# Side-chain changes in a minibinder against an ASCH domain-containing protein

A tyrosine on a loop near the N-terminus is the most distinctive residue of this site on the target, an ASCH domain-containing protein. The site also takes in a leucine- and threonine-bearing loop, neighboring strands and a charged, arginine-containing patch. The binder, a 93-residue miniprotein, met it with its first two helices and the loop between them.

Target sequence: MRYEMGLYNKPFQSIQLGKKVYEVRLYDRKRQLIKQDDEIVFTNLTTAETMAVKVTEIKRYESFKAMYEQIDKKLFDCEELSIKEMLESTYGIYTKEQEKEWGTVAIGVEVIK

Starting binder: SKEARERSASYKYFKVLKFTVQMLRSGDMDQEEFEEVKEEVVKSIKKAFPTKEDQKRAFELVKEFAKGDTYEDEEEFEMVMEYIEEVFGLVLQ

Here is the predicted structure of the unmutated complex.
Amino acid sequence: MRYEMGLYNKPFQSIQLGKKVYEVRLYDRKRQLIKQDDEIVFTNLTTAETMAVKVTEIKRYESFKAMYEQIDKKLFDCEELSIKEMLESTYGIYTKEQEKEWGTVAIGVEVIK
Amino acid sequence: SKEARERSASYKYFKVLKFTVQMLRSGDMDQEEFEEVKEEVVKSIKKAFPTKEDQKRAFELVKEFAKGDTYEDEEEFEMVMEYIEEVFGLVLQ
């Protein structure tokens, strides 16, 4: 299957350069449809550039904290951040209530072209 | 051709605006981030369509694409159309 999503400019460029390997989202109804070997087309929300990726892995966690403790920060392109700083950034986007309701997912991606 | 590139760019910006609305609806974006993304996309559109005439044509094309697309519900469509008007209102002022 092929899915479409938006990305902020910074993570878009990081995936494009091969630095960020995992995209992080709530495991909501839309993300629950995505499986390994599916394709995602990301659209840069500020530049409109697009990038196709293959889903290499789907890793589910009960919380963002559990995810960040188990996946090397380098693979999120966050090597320079503490886990506390990563969580502060994440909870600037998502609430604890959303995290509890849906859980979290790290979507492994690899640029196709 | 220039016309084909203009349509292709306009379609891409339509998708940017639609996906922004979808992220706001899903909770993947809060209101502060929405305002920041809006400010940046306005700048990006002005760069991609450098004259007022280009911007007016892009606006009409983006509206055309939005009306021809499919949506989860009427609320999504209304939010997308409102956002298109808001963004191009800022571009053209």
């Amino acid at each position: 299957m092929r899915y479409e999503m938006g990305l902020y400019n910074k993570p878009f460029q990081s995936i494009q350069l091969g630095k960020k390997v995992y995209e992080v989202r709530l495991y909501d109804r839309k993300r629950q449809l995505i499986k390994q070997d599916d394709e995602i087309v990301f659209t840069n929300l500020t530049t409109a550039e697009t990038m196709a990726v293959k889903v290499t892995e789907i890793k589910r966690y009960e919380s963002f904290k559990a995810m960040y403790e188990q996946i090397d920060k380098k693979l999120f392109d966050c090597e320079e951040l503490s886990i506390k700083e990563m969580l502060e950034s994440t909870y600037g986007i998502y609430t604890k209530e959303q995290e509890k309701e849906w859980g979290t997912v790290a979507i492994g991606v690899e640029v196709i072209k | 051709s220039k016309e084909a590139r203009e349509r292709s760019a306009s379609y891409k910006y339509f998708k940017v605006l639609k996906f922004t609305v979808q992220m706001l609806r899903s909770g993947d974006m809060d209101q502060e981030e929405f305002e920041e993304v809006k400010e940046e996309v306005v700048k990006s559109i002005k760069k991609a369509f450098p004259t007022k005439e280009d911007q007016k044509r892009a606006f009409e094309l983006v509206k055309e694409f939005a009306k021809g697309d499919t949506y989860e519900d009427e609320e999504e469509f209304e939010m997308v159309m409102e956002y298109i008007e808001e963004v191009f209102g800022l571009v053209l002022q």

All structures and binding outcomes here were estimated by computation, and none was measured. Each mutant was made from the best design so far, called the parent.

Mutant 1. D28E lengthened the binder's loop aspartate, which formed a salt bridge with target Arg31, hydrogen-bonded to and lay against Tyr94, and sat near the target's own Asp28. The prediction was a regression from the parent. No reliable pose emerged, though an extra methylene could have carried the carboxylate out of register with its partners.

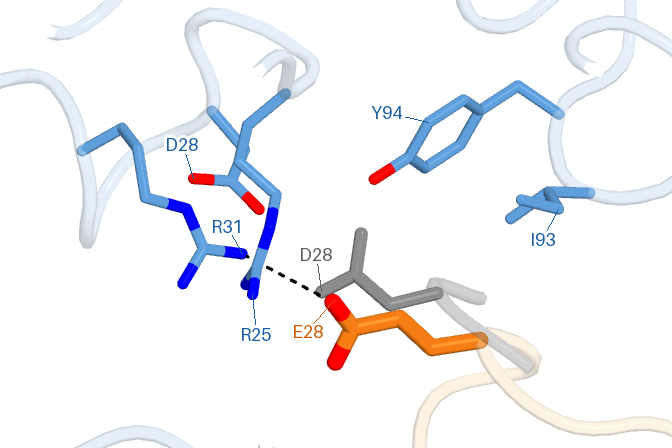
D28E is shown near target Arg25, Asp28, Arg31 and Tyr94, with the old side chain gray, the new one orange and target residues blue. Throughout, dashed lines are the polar contacts of just the one model drawn; a bond that most other predictions lack is treated as absent in the text.

Mutant 2. Y13Q+G27L+E33Q changed a helix 1 tyrosine resting on target Ala48, a loop glycine grazing Ile93, Tyr94 and Gln98, and a helix 2 glutamate hydrogen-bonded to Tyr8. With these in place, predicted binding was far weaker than for the parent. The complex could not be modelled with confidence, and no single change could be blamed.

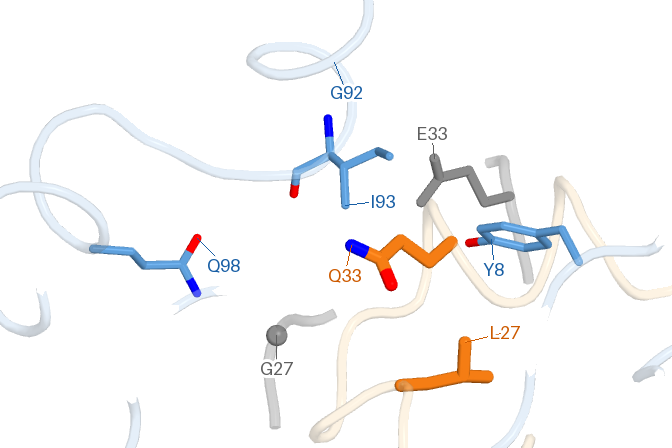
E33Q and G27L are overlaid on the parent's pose beside target Tyr8, Gly92, Ile93 and Gln98.

Mutant 3. V16A trimmed a helix 1 valine that sat against target Leu45 and Ala48. Of the two, parent and mutant, the better predicted binder was the mutant by a wide margin, and it became the parent. Ala16 kept the same partners, while binder Tyr13 gained packing and a hydrogen bond to the backbone at target Thr47, and the binder's Asp28 backbone bonded to target Tyr8. The smaller side chain probably let the helix settle closer.

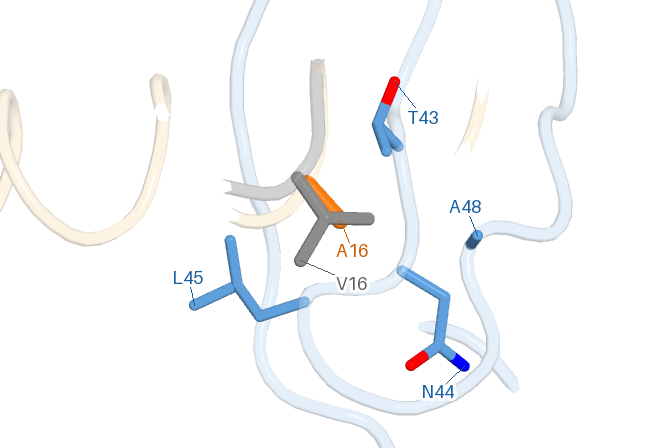
V16A is shown with target Thr43, Asn44, Leu45 and Ala48.

Mutant 4. A16Y+F19N+G27N replaced that alanine, the lightly touching loop glycine, and a helix 1 phenylalanine lying across target Glu4, Met5, Gly6 and Thr43. This form was predicted to grip the target far less tightly, and it had no convincing pose. Crowding by a tyrosine at binder position 16 would fit the previous result, although the other changes may have contributed.

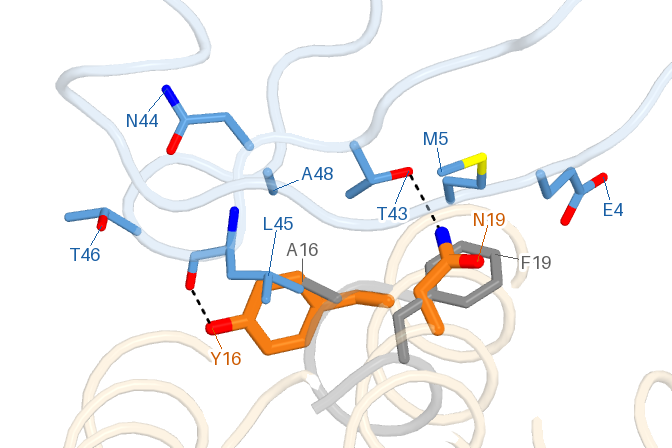
F19N and A16Y are shown with target Glu4, Met5, Thr43, Leu45 and Ala48.

Mutant 5. M23S shortened a helix 1 methionine in contact with target Gly6, Tyr8 and Leu45. Placed in the parent, it shifted predicted binding unfavorably. The serine only brushed Leu45, and presumably left unfilled the space over the target's glycine, which has no side chain to meet it.

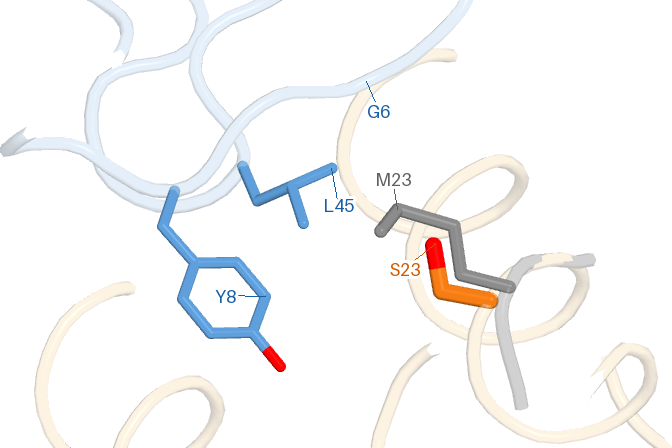
M23S is shown with target Gly6, Tyr8 and Leu45.

Mutant 6. K12R+F19S+D30T removed the phenylalanine covering target Glu4 to Gly6 and Thr43, and changed a helix 1 lysine skimming Thr43 and Ala48 and a loop aspartate skimming Gly92. The computed result was an improvement on the parent, and all three changes were carried forward. Arg12 leaned on target Ala48, while Ser19 and Thr30 made only glancing contact. Binder Asp28 gained a salt bridge to target Arg25, although both it and binder Met23 lost their contacts with Tyr8. The phenyl ring was evidently dispensable here, but the gain could not be assigned to one change.

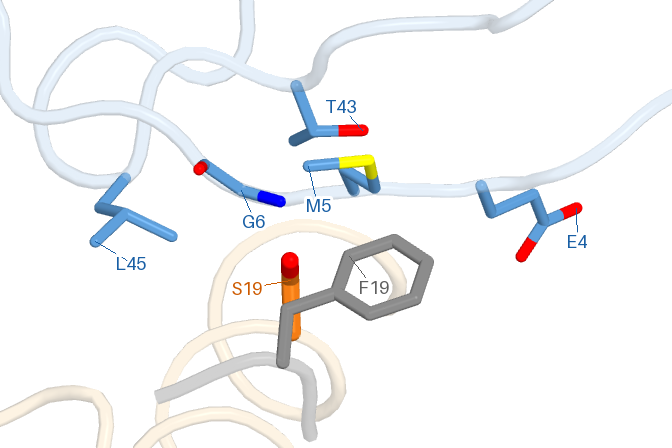
F19S is shown with target Glu4, Met5, Gly6, Thr43 and Leu45.

Mutant 7. E33V replaced the glutamate that both touched and hydrogen-bonded to target Tyr8. With valine in place, predicted binding was about the same, so the parent stayed. Val33 still touched the ring, and binder Met23 and Asp28 recovered their Tyr8 contacts, but the bridge to target Arg25 went. Gains and losses may have cancelled.

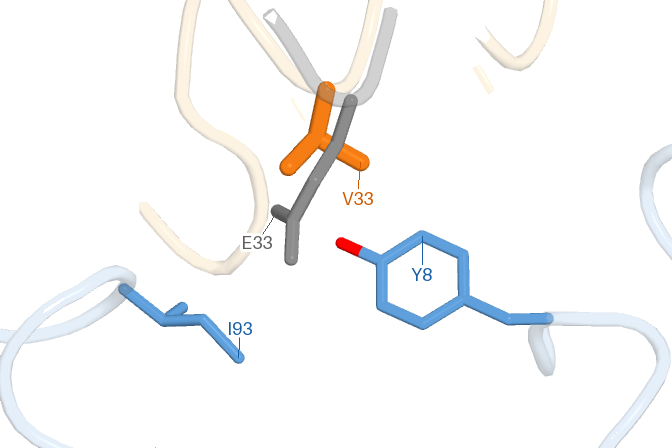
E33V is shown with target Tyr8 and Ile93.

Mutant 8. Y13Q+A16D+M29W changed the tyrosine on target Thr47 and Ala48, the alanine on Leu45 and Ala48, and a loop methionine on Tyr8. Between parent and mutant, the prediction heavily favored the parent. There was no trustworthy pose to inspect, but pressing a carboxylate against the nonpolar surface facing binder position 16 was one plausible cost.

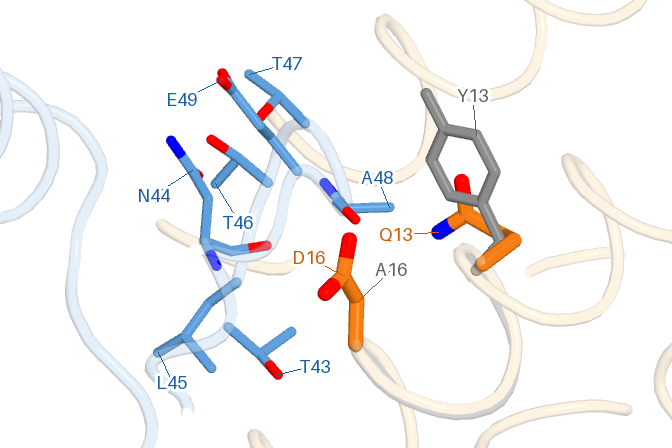
A16D and Y13Q are overlaid on the parent's pose beside target Thr43 through Glu49.

Mutant 9. E33M+V41K+P50G altered the glutamate on target Tyr8, a helix 2 valine against Thr46, and a loop proline with no persistent target contact. This form was expected to grip about as tightly as the parent and was not kept. Met33 lay against target Tyr8 and Ile93, Lys41 hydrogen-bonded to the Leu45 backbone, and binder Glu40 bonded to Thr46, while the Arg25 bridge was lost. A neutral total like this can conceal opposing effects.

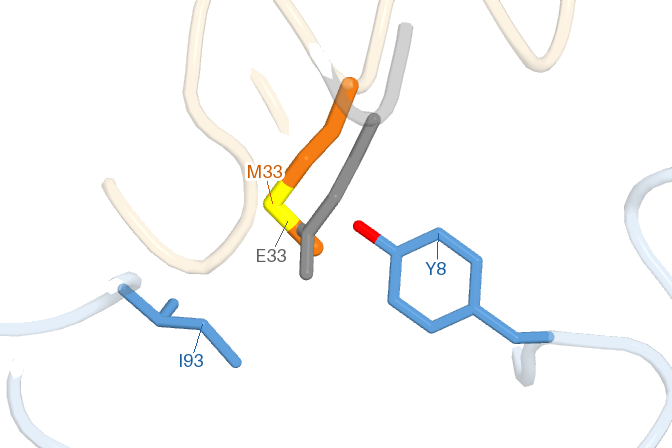
E33M is shown with target Tyr8 and Ile93.

Mutant 10. M23F put a ring where methionine lay on target Gly6 and Leu45. In the parent, it shifted computed binding sharply for the worse. Phe23 kept both neighbors, and binder Asp28 lost its bridge to Arg25. Neutral mutants had also lost that bridge, so the contacts did not explain so large a drop; perhaps the rigid ring fitted poorly where a flexible chain could adapt.

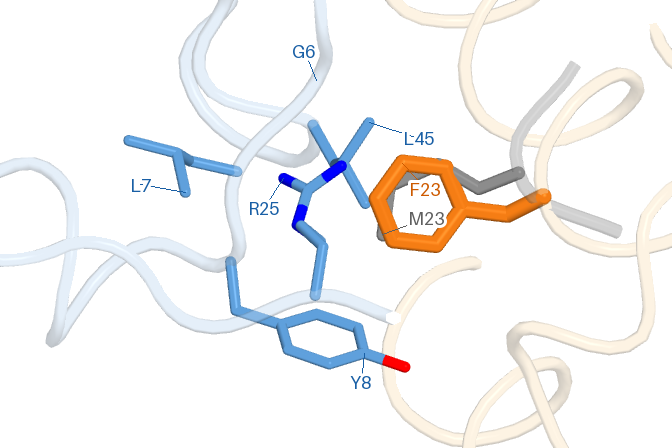
M23F is shown with target Gly6, Leu7, Tyr8, Arg25 and Leu45.

Mutant 11. S19A+M23R+V41I changed the same methionine, the serine grazing target Gly6, Thr43 and Leu45, and the valine on Thr46. The prediction was a step back from the parent. Ala19 and Ile41 behaved much like their predecessors. Arg23 hydrogen-bonded to the target's Gly6 backbone but brought positive charge near its Arg25, and repulsion may have outweighed gains that included a salt bridge from binder Glu72 to target Lys30.

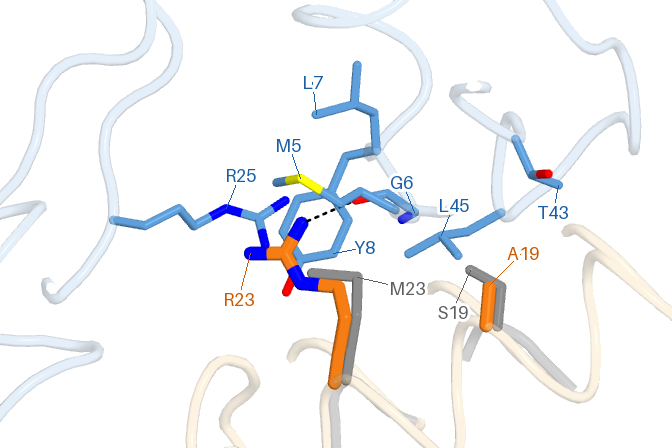
M23R and S19A are shown with target Gly6, Tyr8, Arg25, Thr43 and Leu45.

Mutant 12. D28Q neutralized the binder aspartate that now bridged target Arg25 and Arg31 and engaged Tyr94. With glutamine there, modelled binding was weaker than for the parent. Gln28 made only a hydrogen bond to Arg25. Taken with D28E, this suggested that both the charge and the short reach of aspartate mattered.

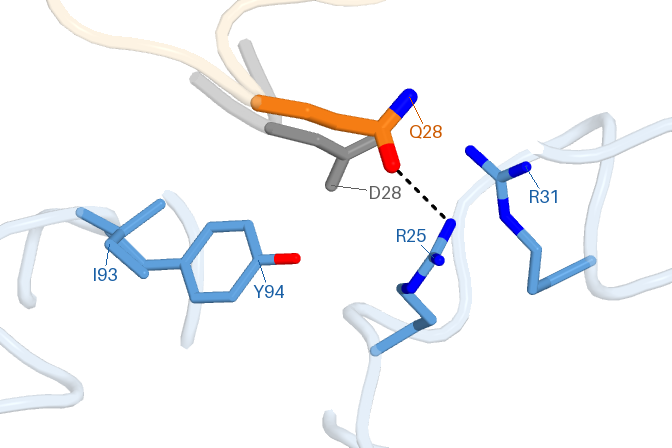
D28Q is shown with target Arg25, Arg31, Ile93 and Tyr94.

Mutant 13. M29W enlarged the loop methionine resting on target Tyr8. Of the two designs, the parent was by far the better predicted binder. Trp29 lay against target Leu45 instead, and binder Asp28 lost its packing against Tyr94. The indole probably could not occupy the methionine's place and disturbed the loop.

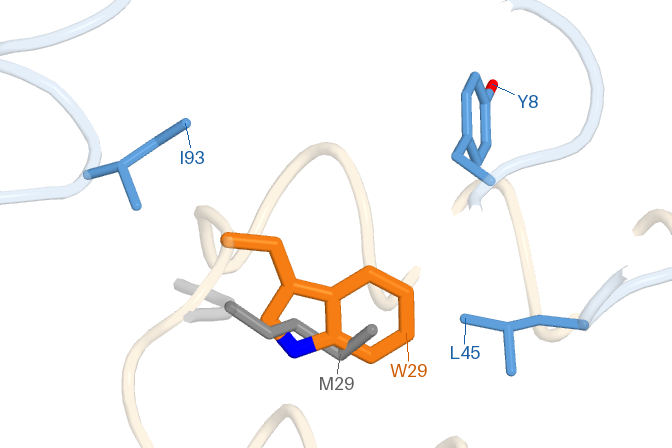
M29W is shown with target Tyr8, Leu45 and Ile93.

Mutant 14. E33M, this time alone, replaced the glutamate that touched and hydrogen-bonded to target Tyr8. This form was predicted to grip more tightly and became the parent. Met33 settled against target Ile93, a nonpolar contact that the shorter valine had not made and the likely source of the gain. By inference, V41K, P50G or both had offset that benefit in mutant 9.

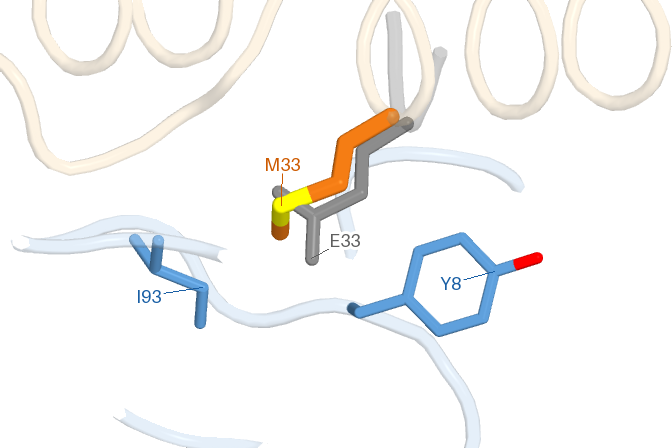
E33M is shown beside target Tyr8 and Ile93.

Mutant 15. Y13T+D28Y+T30F changed the tyrosine on target Thr47 and Ala48, the aspartate at the arginine patch, and a loop threonine brushing Gly92 and Ile93. Together they shifted predicted binding very unfavorably. Thr13 scarcely reached Ala48. Binder Tyr28 lay against target Leu26 and Tyr94 and hydrogen-bonded to target Asp28 and Arg31, while Phe30 covered Gly92 and Ile93. The added aromatic contact apparently could not repay the lost salt bridges and the lost hold on Thr47.

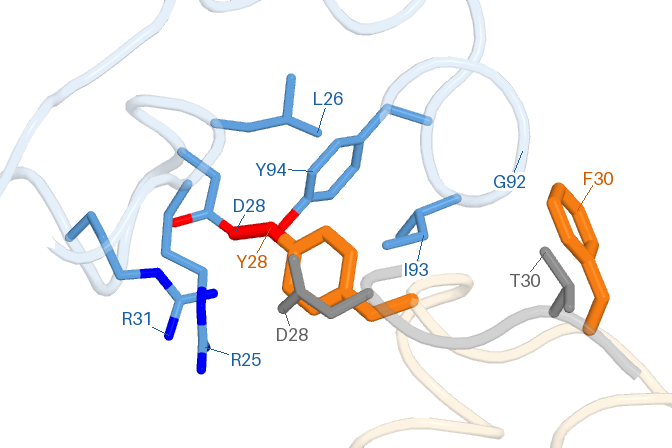
D28Y and T30F are shown with target Arg25, Leu26, Asp28, Arg31, Ile93 and Tyr94.

Mutant 16. K15N+S19Y+M23E replaced a helix 1 lysine salt-bridged to target Glu4, the serine near Gly6, Thr43 and Leu45, and the methionine on Gly6 and Leu45. The prediction showed essentially no change from the parent, which was retained. Asn15 gave up the bridge, but Tyr19 hydrogen-bonded to Glu4 and lay against it and Thr43, and Glu23 paired with target Arg25. These gains may have compensated for losing the lysine and methionine.

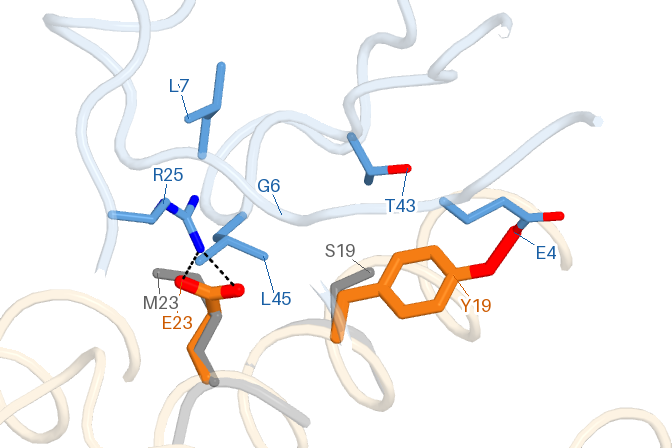
S19Y and M23E are shown with target Glu4, Gly6, Arg25, Thr43 and Leu45.

Mutant 17. S19V changed only that serine, with its glancing contacts to target Gly6, Thr43 and Leu45. With valine in place, expected binding was about the same, and the parent stayed. Val19 met Leu45 more fully, but binder Asp28 lost its Arg25 bridge. Extra packing here seemed to bring little net benefit.

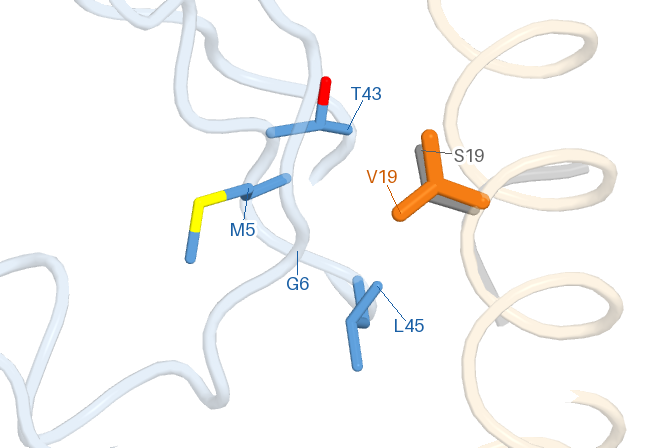
S19V is shown with target Met5, Gly6, Thr43 and Leu45.

Mutant 18. V37W enlarged a helix 2 valine seated against target Tyr8 and Leu45. Of the two, the parent was predicted to bind better. Trp37 kept those partners, reached Thr46 and hydrogen-bonded to the Leu45 backbone, but binder Ala16 came off Leu45, and Glu40 and Val41 came off Thr46. The large ring probably propped the helices away from the target loop.

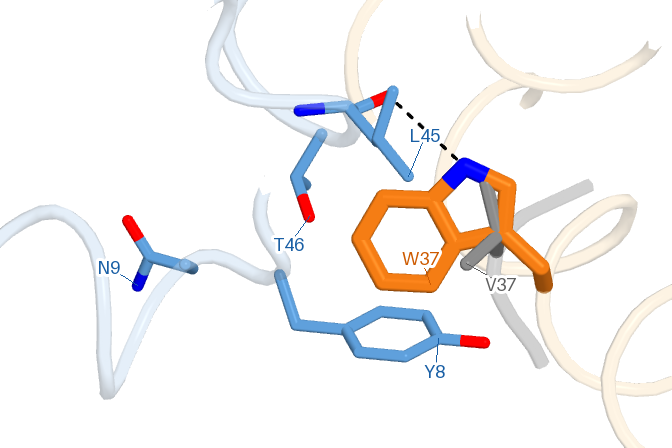
V37W is shown with target Tyr8, Asn9, Leu45 and Thr46.

Mutant 19. E36Q removed the charge from a helix 2 glutamate that only just reached target Tyr8. This form was computed to grip about as tightly as the parent and was not adopted. Gln36 made no lasting target contact, consistent with a position at the rim of the interface.

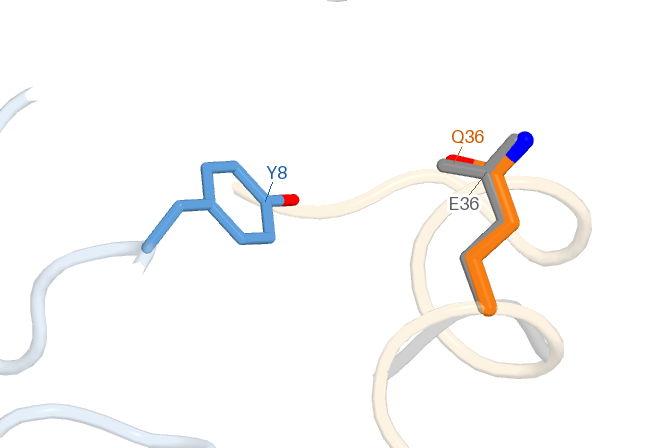
E36Q is shown with target Tyr8.

The best design overall was mutant 14, carrying K12R+V16A+F19S+D30T+E33M relative to the start. It was predicted to bind far better than the starting binder, and its interface was modelled with confidence.

Final binder: SKEARERSASYRYFKALKSTVQMLRSGDMTQEMFEEVKEEVVKSIKKAFPTKEDQKRAFELVKEFAKGDTYEDEEEFEMVMEYIEEVFGLVLQ

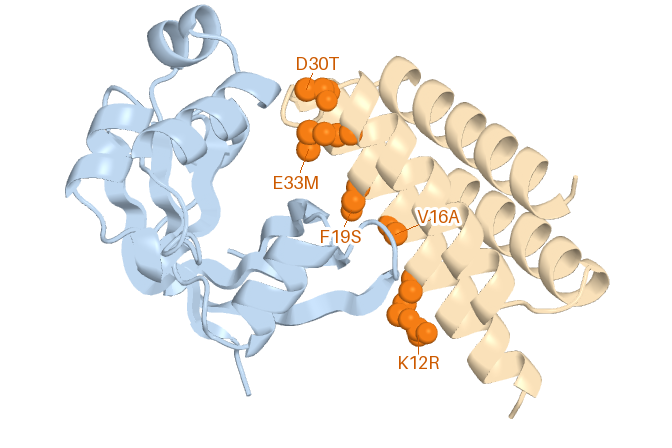
The final complex is shown with the target pale blue, the binder pale orange and side chains that differ from the start as orange spheres.

Against this target, the predictions favored a close fit around the stretch from Leu45 to Ala48. On the binder's first helix, that meant a small alanine at position 16, supported by Tyr13, which was replaced only in combinations, all of which fared badly. On the second helix, compact Val37 was preferred to tryptophan, while Glu40, Val41 and Ser44 lined target Thr46. At the target's Arg25, Arg31 and Tyr94, the preference was for a short, negatively charged aspartate at binder position 28.

Flexible methionines suited binder position 23 over target Gly6 and Leu45, position 29 on Tyr8, and position 33 on Ile93. Glutamate was tolerated at 23 alongside other changes, including loss of the salt bridge from binder Lys15 to target Glu4, and binder positions 19 and 36 appeared permissive. The predictions argued against aromatic bulk at 23, 29 and 37, serine at 23, and a longer or neutral side chain at 28. Less certainly, since these came only in combinations, they also disfavored a large or charged residue at 16 and a positive charge at 23.